# Mutating a minibinder against an MmcQ/YjbR family protein

The target is an MmcQ/YjbR family DNA-binding protein from Bacteroidota.

Target sequence: MTIEELQDICRELPGVTEDIKWENDLCFCVESKIFLVVGLNQSPATASFKATPEEFAAMTERSGFAPAPYLARHHWVLAKSIHHLTRQEWAQHARKAYELVVAKLPKKVQQALQQR

Starting binder sequence: LLALAKEFHKAIGMLAMVTDDPPEMRFYAENLELFTPIFEAIQRLAAASGAGEDDDAGLDSEAGREFRRSLRRFRRRAPPEDRPFVDRLLRRLQ

Modelled complex:
């Protein structure tokens, strides 16, 4: 699993943009809301993503995962290495994170994204 | 000082982009604007002194004092869930 593969996964989602923030964080956004962040200051890279409460509870009990710093109340999970999940698992989690963020957008915006 | 300022600046920046509640979004956005010049002053101080991110350089400076004061004001108004994080930063700043 590489950063480029994760970029490819996220770029397939409608309306996704990416940007580097805070010097070392590759952020994936939809309508200016972040759903997945890659920490570039480690090798292998880390990644954090929005999860459901059930995913958050299950994943943060696993070795190699933790509540994301200061974002635990929003159910963000930190993967301490992008190598702790397969490409398919990353695609599933990235899509779910994206969907969670989109669900909070105005319905008109959600409909526009579905037509892309 | 600089390391802690970077950590806080990132935290409120992320919270502004993650939070779904409009009043909380405004709270974090306002504080991001307020802290940006303080953060820039701390960056300039570190660069001018040649200090690393982990050095105590600037703790007694005007920028360092302003950072601590602004953190205390932030803490009073912040959602309760943010207070342990802010308290950890304040403890490290003495």
């Amino acid at each position: 699993m590489t950063i480029e593969e994760l970029q490819d996964i996220c770029r397939e989602l409608p309306g996704v943009t990416e940007d580097i923030k805070w010097e070392n964080d590759l952020c994936f956004c939809v309508e200016s809301k972040i759903f997945l962040v890659v920490g570039l200051n480690q090798s292998p890279a880390t990644a954090s993503f929005k999860a459901t409460p059930e995913e958050f509870a299950a994943m943060t009990e696993r070795s190699g995962f933790a509540p994301a710093p200061y974002l635990a109340r929003h159910h963000w999970v930190l993967a301490k290495s992008i190598h702790h999940l397969t490409r398919q698992e990353w695609a599933q989690h990235a899509r779910k994170a994206y969907e969670l963020v989109v669900a909070k957008l105005p319905k008109k915006v959600q409909q526009a994204l579905q037509q892309r | 000082l600089l390391a802690l300022a970077k950590e806080f600046h990132k935290a409120i920046g992320m919270l502004a982009m993650v939070t779904d509640d409009p009043p909380e979004m405004r709270f974090y956005a306002e504080n991001l604007e307020l802290f940006t010049p303080i953060f820039e002053a701390i960056q300039r101080l570190a660069a001018a002194s040649g200090a690393g991110e982990d050095d105590d350089a600037g703790l007694d400076s005007e920028a360092g004092r302003e950072f601590r004061r602004s953190l205390r004001r932030f803490r009073r108004r912040a959602p309760p869930e943010d207070r342990p994080f802010v308290d950890r930063l304040l403890r490290r700043l003495q």

All structures and binding outcomes here are computed predictions, not measurements.

## 1. L15->T, M17->W, P79->Q and D82->W

Do these binder mutations leave predicted binding better or worse than in the parent, the best design so far?

Prediction: Worse. T15 still meets target L71, while W17 adds target W22 and S32, and Q79 rests more fully against target R73. However, W82 trades a salt bridge with R73 for contact with target Y70, which binder F85 no longer covers. Those losses may outweigh the gains, though no mutation is isolated.

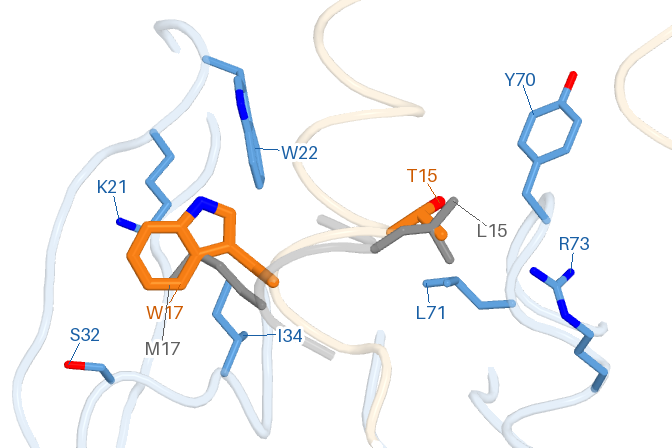
M17->W and L15->T near target W22, I34 and L71, with old side chains gray, new ones orange and target residues blue. In every panel, a dashed line is a polar contact in that particular model; the text follows the consensus of the predictions, so the two can differ.

## 2. Y28->N and E81->Q

Is this variant expected to enhance binding?

Prediction: No, it reduces binding sharply. In the parent, binder Y28 hydrogen-bonds to target R73 and binder E81 lies against it. The variant cannot be placed reliably on the target, so a weakened hold on R73 is only a possible cause.

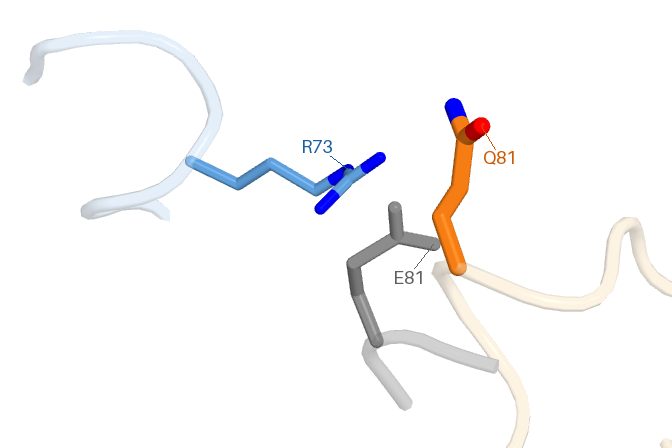
E81->Q beside target R73.

## 3. L15->I

Does L15->I make the modelled association less stable?

Prediction: No, stability is about the same. Leucine in helix 1 rests on target L71, whereas isoleucine only grazes it and target Y70, R73 and H74. Binder D20 gains a salt bridge with target K50. A similar hydrophobic side chain seems tolerated, but the parent keeps leucine.

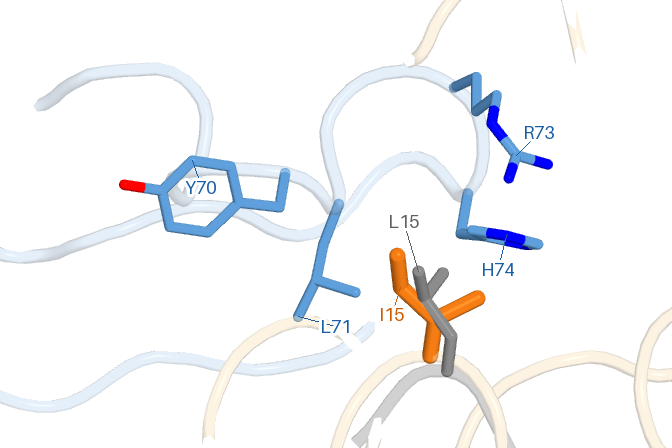
L15->I among target Y70, L71, R73 and H74.

## 4. A11->M

Is A11->M predicted to improve on the parent?

Prediction: Yes, an improvement, and it is carried forward. Both residues contact target Y70 from helix 1. The longer, flexible methionine probably covers more of the aromatic ring than alanine's methyl group can.

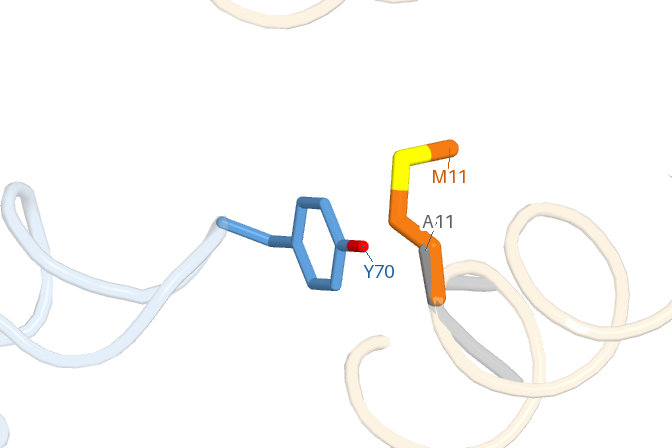
A11->M beside target Y70.

## 5. K10->A and T19->Y

Does this pair compromise predicted binding?

Prediction: Yes, severely. Binder K10 lies against target W22 and pairs with target D25, while loop residue T19 makes a backbone hydrogen bond to target K33 and touches target H74. Alanine removes the charge and tyrosine may crowd the loop, but there is no dependable complex to check.

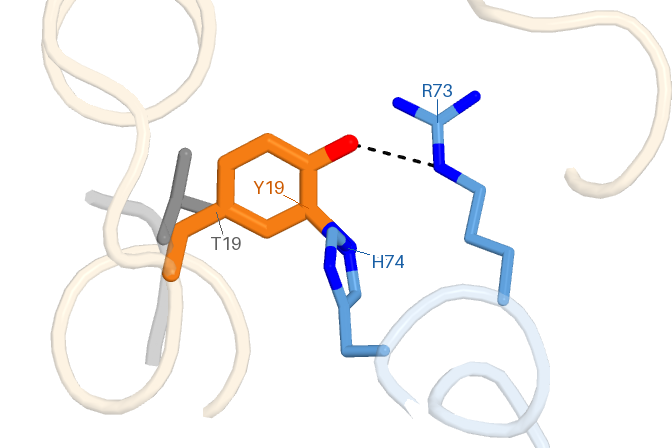
T19->Y near target R73 and H74.

## 6. K10->R and M25->N

How does this variant stack up against the parent on predicted binding?

Prediction: Ahead of it, so both mutations stay. R10 preserves the contact with target W22 and the salt bridge with target D25. N25 in helix 2, like methionine, only brushes target K33. Arginine's flat, charged group may suit the tryptophan and aspartate better, but the unchanged contacts credit neither mutation.

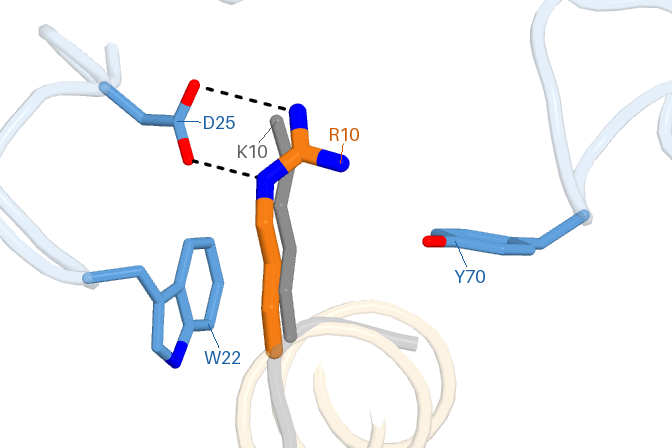
K10->R near target W22, D25 and Y70.

## 7. F85->S

Is binding expected to be better or worse with F85->S?

Prediction: Worse. Serine in helix 4 still touches target Y70, but a small polar group probably replaces phenylalanine's ring poorly. Binder M14 also loses target L71, and a new hydrogen bond from binder E7 to Y70 does not compensate.

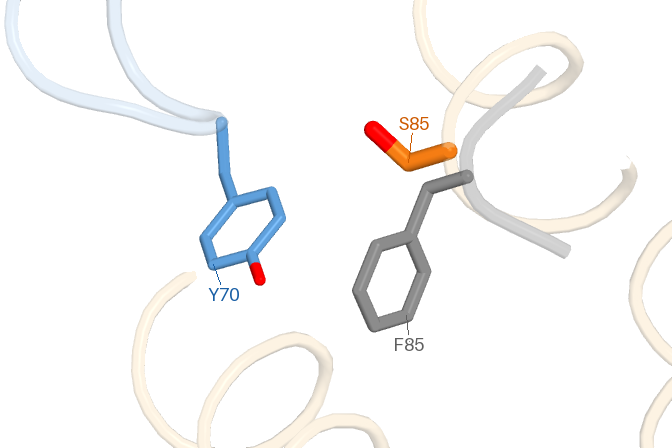
F85->S beside target Y70.

## 8. E7->V, A16->L, T19->V and D20->Q

Do these mutations enhance modelled binding?

Prediction: No, they greatly reduce it. V7 still skims target Y70, L16 gains a backbone hydrogen bond to target K33, and V19 keeps threonine's contacts. Q20 reaches target K33 and V101 but replaces the salt bridge to target K50 with a hydrogen bond. Binder K6, M14 and V18 lose some packing. These mixed changes do not readily explain so large a drop.

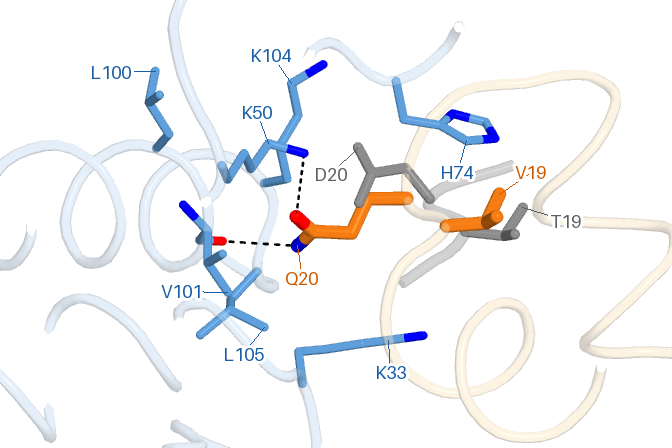
D20->Q and T19->V near target K33, K50, H74, V101 and K104.

## 9. M14->E and E81->A

Is the association predicted to become less stable with this pair?

Prediction: Yes, much less stable. E14 keeps methionine's place against target W22 and L71, bringing a negative charge into hydrophobic surroundings near target D25. Burial and repulsion plausibly both cost, although A81 also nearly loses touch with target R73.

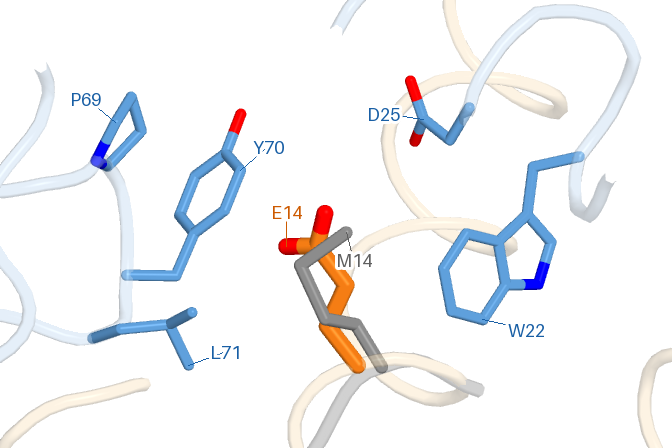
M14->E near target W22, D25 and L71.

## 10. M14->I and V18->N

Is this variant a predicted improvement on the parent?

Prediction: No, a large step backward. The binder shifts, and I14 adds target V37 and W76. Where V18 nestles among target L71, H74 and W76, N18 instead meets target K33 and I34, hydrogen-bonding to the latter's backbone. The valine's site may disfavor a polar amide, though either mutation could drive the shift.

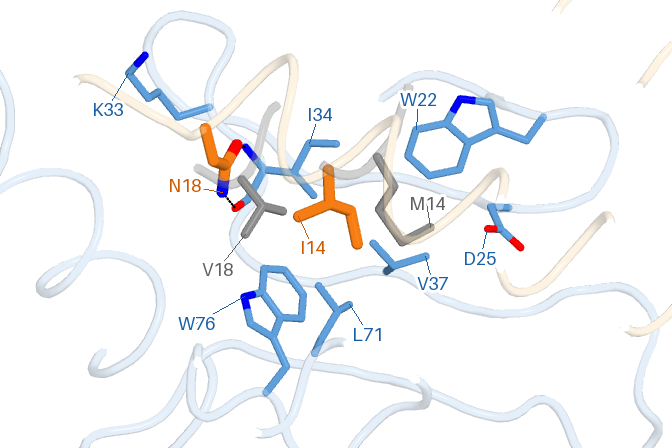
M14->I and V18->N among target W22, I34, V37, L71 and W76.

## 11. E7->K and L15->Y

Are these mutations expected to compromise binding?

Prediction: Yes, badly. K7 gives up a faint contact with target Y70. Y15 retains target L71, adds target Y70 and R73, and hydrogen-bonds to the Y70 backbone, while binder K6 loses packing against target E23. The added contacts do not explain the decline; tyrosine may be too bulky here.

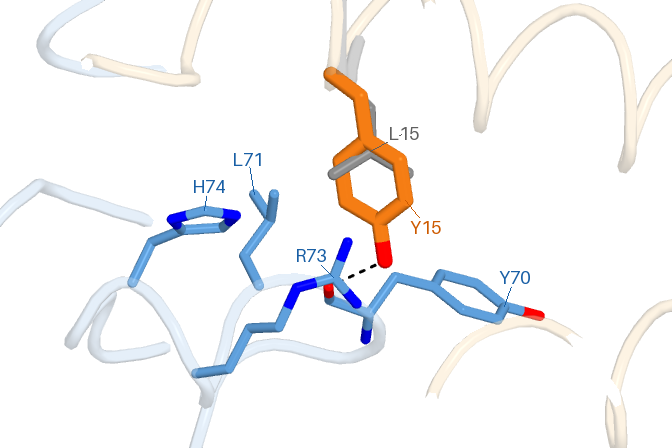
L15->Y among target Y70, L71, R73 and H74.

## 12. D20->S

How does D20->S compare with the parent on computed binding?

Prediction: Roughly level, and D20 stays. Serine still lies against target K104 but loses the salt bridge to target K50, suggesting that this loop's charge pair contributes little.

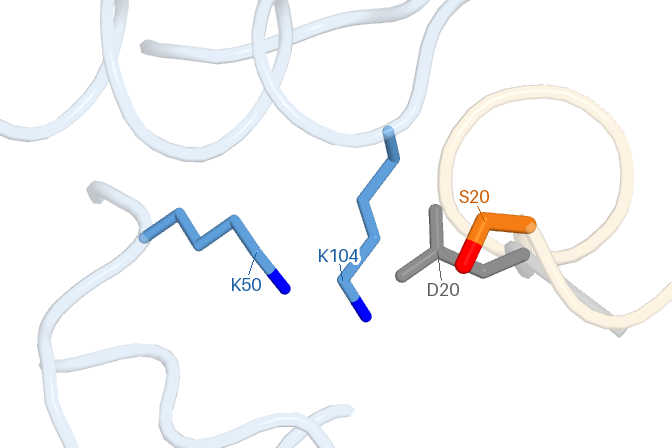
D20->S near target K50 and K104.

## 13. K6->N, R10->K, M14->I and A16->S

Does this set leave predicted binding better or worse?

Prediction: Far worse. N6 loses both packing and a salt bridge with target E23, while the other mutated residues keep their partners. The missing charge is one suspect, but the variant also undoes R10 and puts a beta-branched residue against target W22 and L71, so the cause remains open.

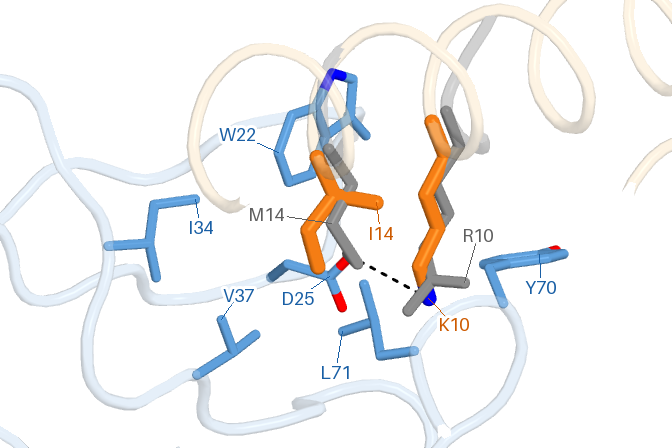
M14->I and R10->K near target W22, D25 and L71.

## 14. M14->Y and E81->W

Is this pair predicted to enhance binding?

Prediction: No, it reduces binding. Y14 adds target I34 and V37 and a hydrogen bond to target D25, while W81 stays against target R73. Binder K6 and L15 lose packing, and binder D20 its bridge to target K50. The larger rings may make room for themselves at the expense of other contacts.

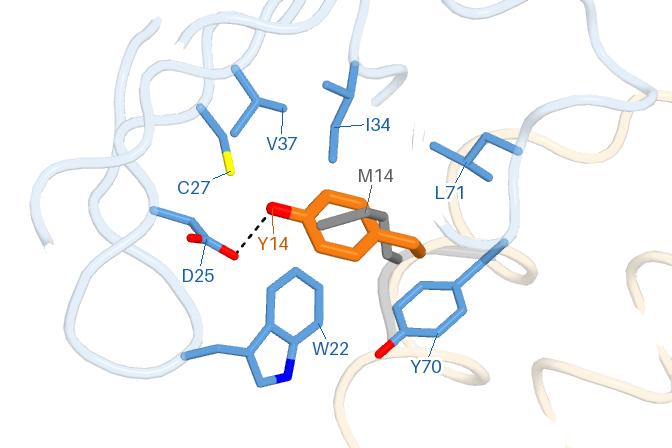
M14->Y among target W22, D25, I34, V37 and L71.

## 15. E53->R and E81->Y

Do these mutations destabilize the modelled association?

Prediction: Yes, it becomes less stable. R53 removes a negative loop charge near target E23 but finds no lasting partner. Y81 still meets target R73, and binder M14 loses target L71. Removing an acid beside R73 may cost more than the relieved repulsion returns.

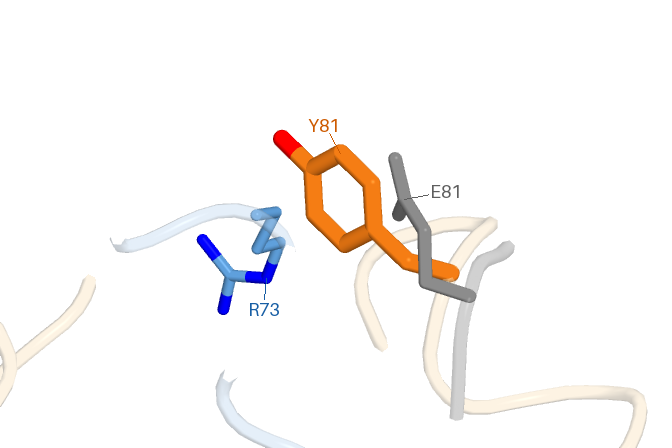
E81->Y beside target R73.

## 16. Y28->M

Should Y28->M be expected to improve on the parent?

Prediction: No, it is a step backward. Tyrosine in helix 2 hydrogen-bonds to target R73, which methionine hardly reaches, and binder K6 and M14 lose some packing. Together with variant 2, this suggests that tyrosine's length and hydroxyl suit the position.

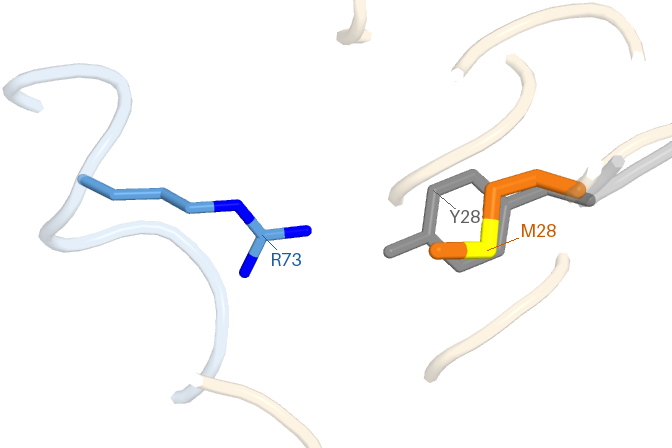
Y28->M beside target R73.

## 17. P22->G and A41->E

Does this pair compromise computed binding?

Prediction: It doesn't; it strengthens it, and becomes the parent. Neither position contacts the target consistently, before or after. Elsewhere, binder D21 pairs with target K33, binder E7 and E24 hydrogen-bond to target Y70 and H74 respectively, and binder D20 releases target K50. Glycine may let the loop settle differently, though E41 could also contribute.

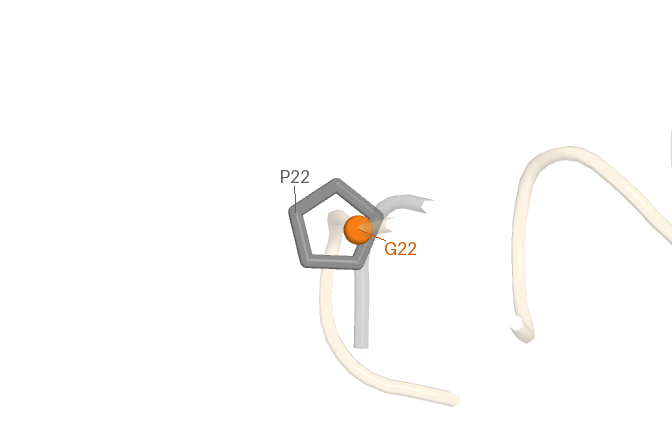
P22->G, with no target residue near enough to draw.

## 18. E33->R, L45->Q, P79->E and F85->Y

Where does this variant stand against the parent on predicted binding?

Prediction: Ahead, and all four mutations are kept. Y85 preserves the contact with target Y70 and adds a hydrogen bond to its backbone, as binder E7 loses its bond to that residue. E79, like proline, lies against target R73, now with a complementary charge. Binder positions 33 and 45 still lack stable target contacts. Y85 and E79 are plausible contributors, but neither is tested alone.

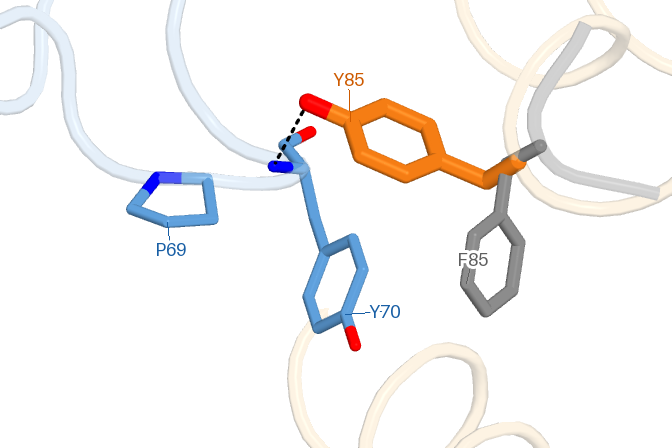
F85->Y near target P69 and Y70.

## What does this target want from a binder?

The best design is variant 18, predicted to bind far better than the start, with a confidently modelled interface. It carries K10->R, A11->M, P22->G, M25->N, E33->R, A41->E, L45->Q, P79->E and F85->Y.

Final sequence: LLALAKEFHRMIGMLAMVTDDGPENRFYAENLRLFTPIFEEIQRQAAASGAGEDDDAGLDSEAGREFRRSLRRFRRRAEPEDRPYVDRLLRRLQ

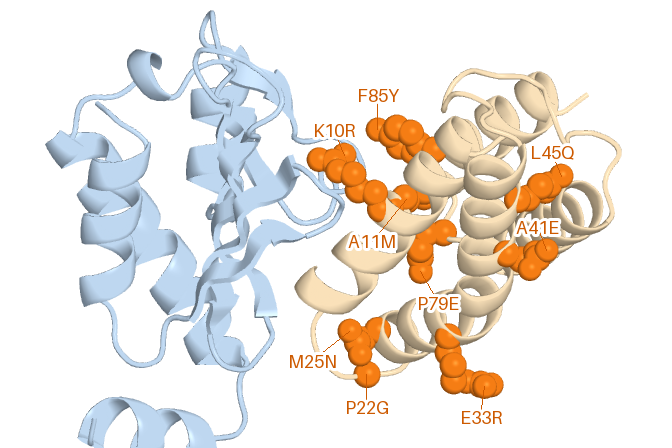
The final complex, with the target pale blue, the binder pale orange and side chains that differ from the start as orange spheres.

The predictions favor a hydrophobic face of moderately sized side chains on helix 1: M11 on target Y70, M14 on target W22, L15 on target L71, M17 on target K21 and I34, and V18 among target L71, H74 and W76. Beside it, they favor positive charges at binder positions 6 and 10, opposite target E23 and D25.

They also favor an aromatic residue at binder position 85, against target Y70, and a polar, acidic surround for target R73, supplied by binder E24, Y28, E79, E81 and D82. The charge on binder D20 appears dispensable.

They argue against serine at binder position 85 and against replacing Y28. Less certainly, because these mutations come in groups, they disfavor charged, branched or aromatic residues at 14, a bulky ring at 15, a polar residue at 18, and removing charges at 6, 10, 81 or 82. Extra contacts from a larger side chain do not by themselves mean stronger predicted binding.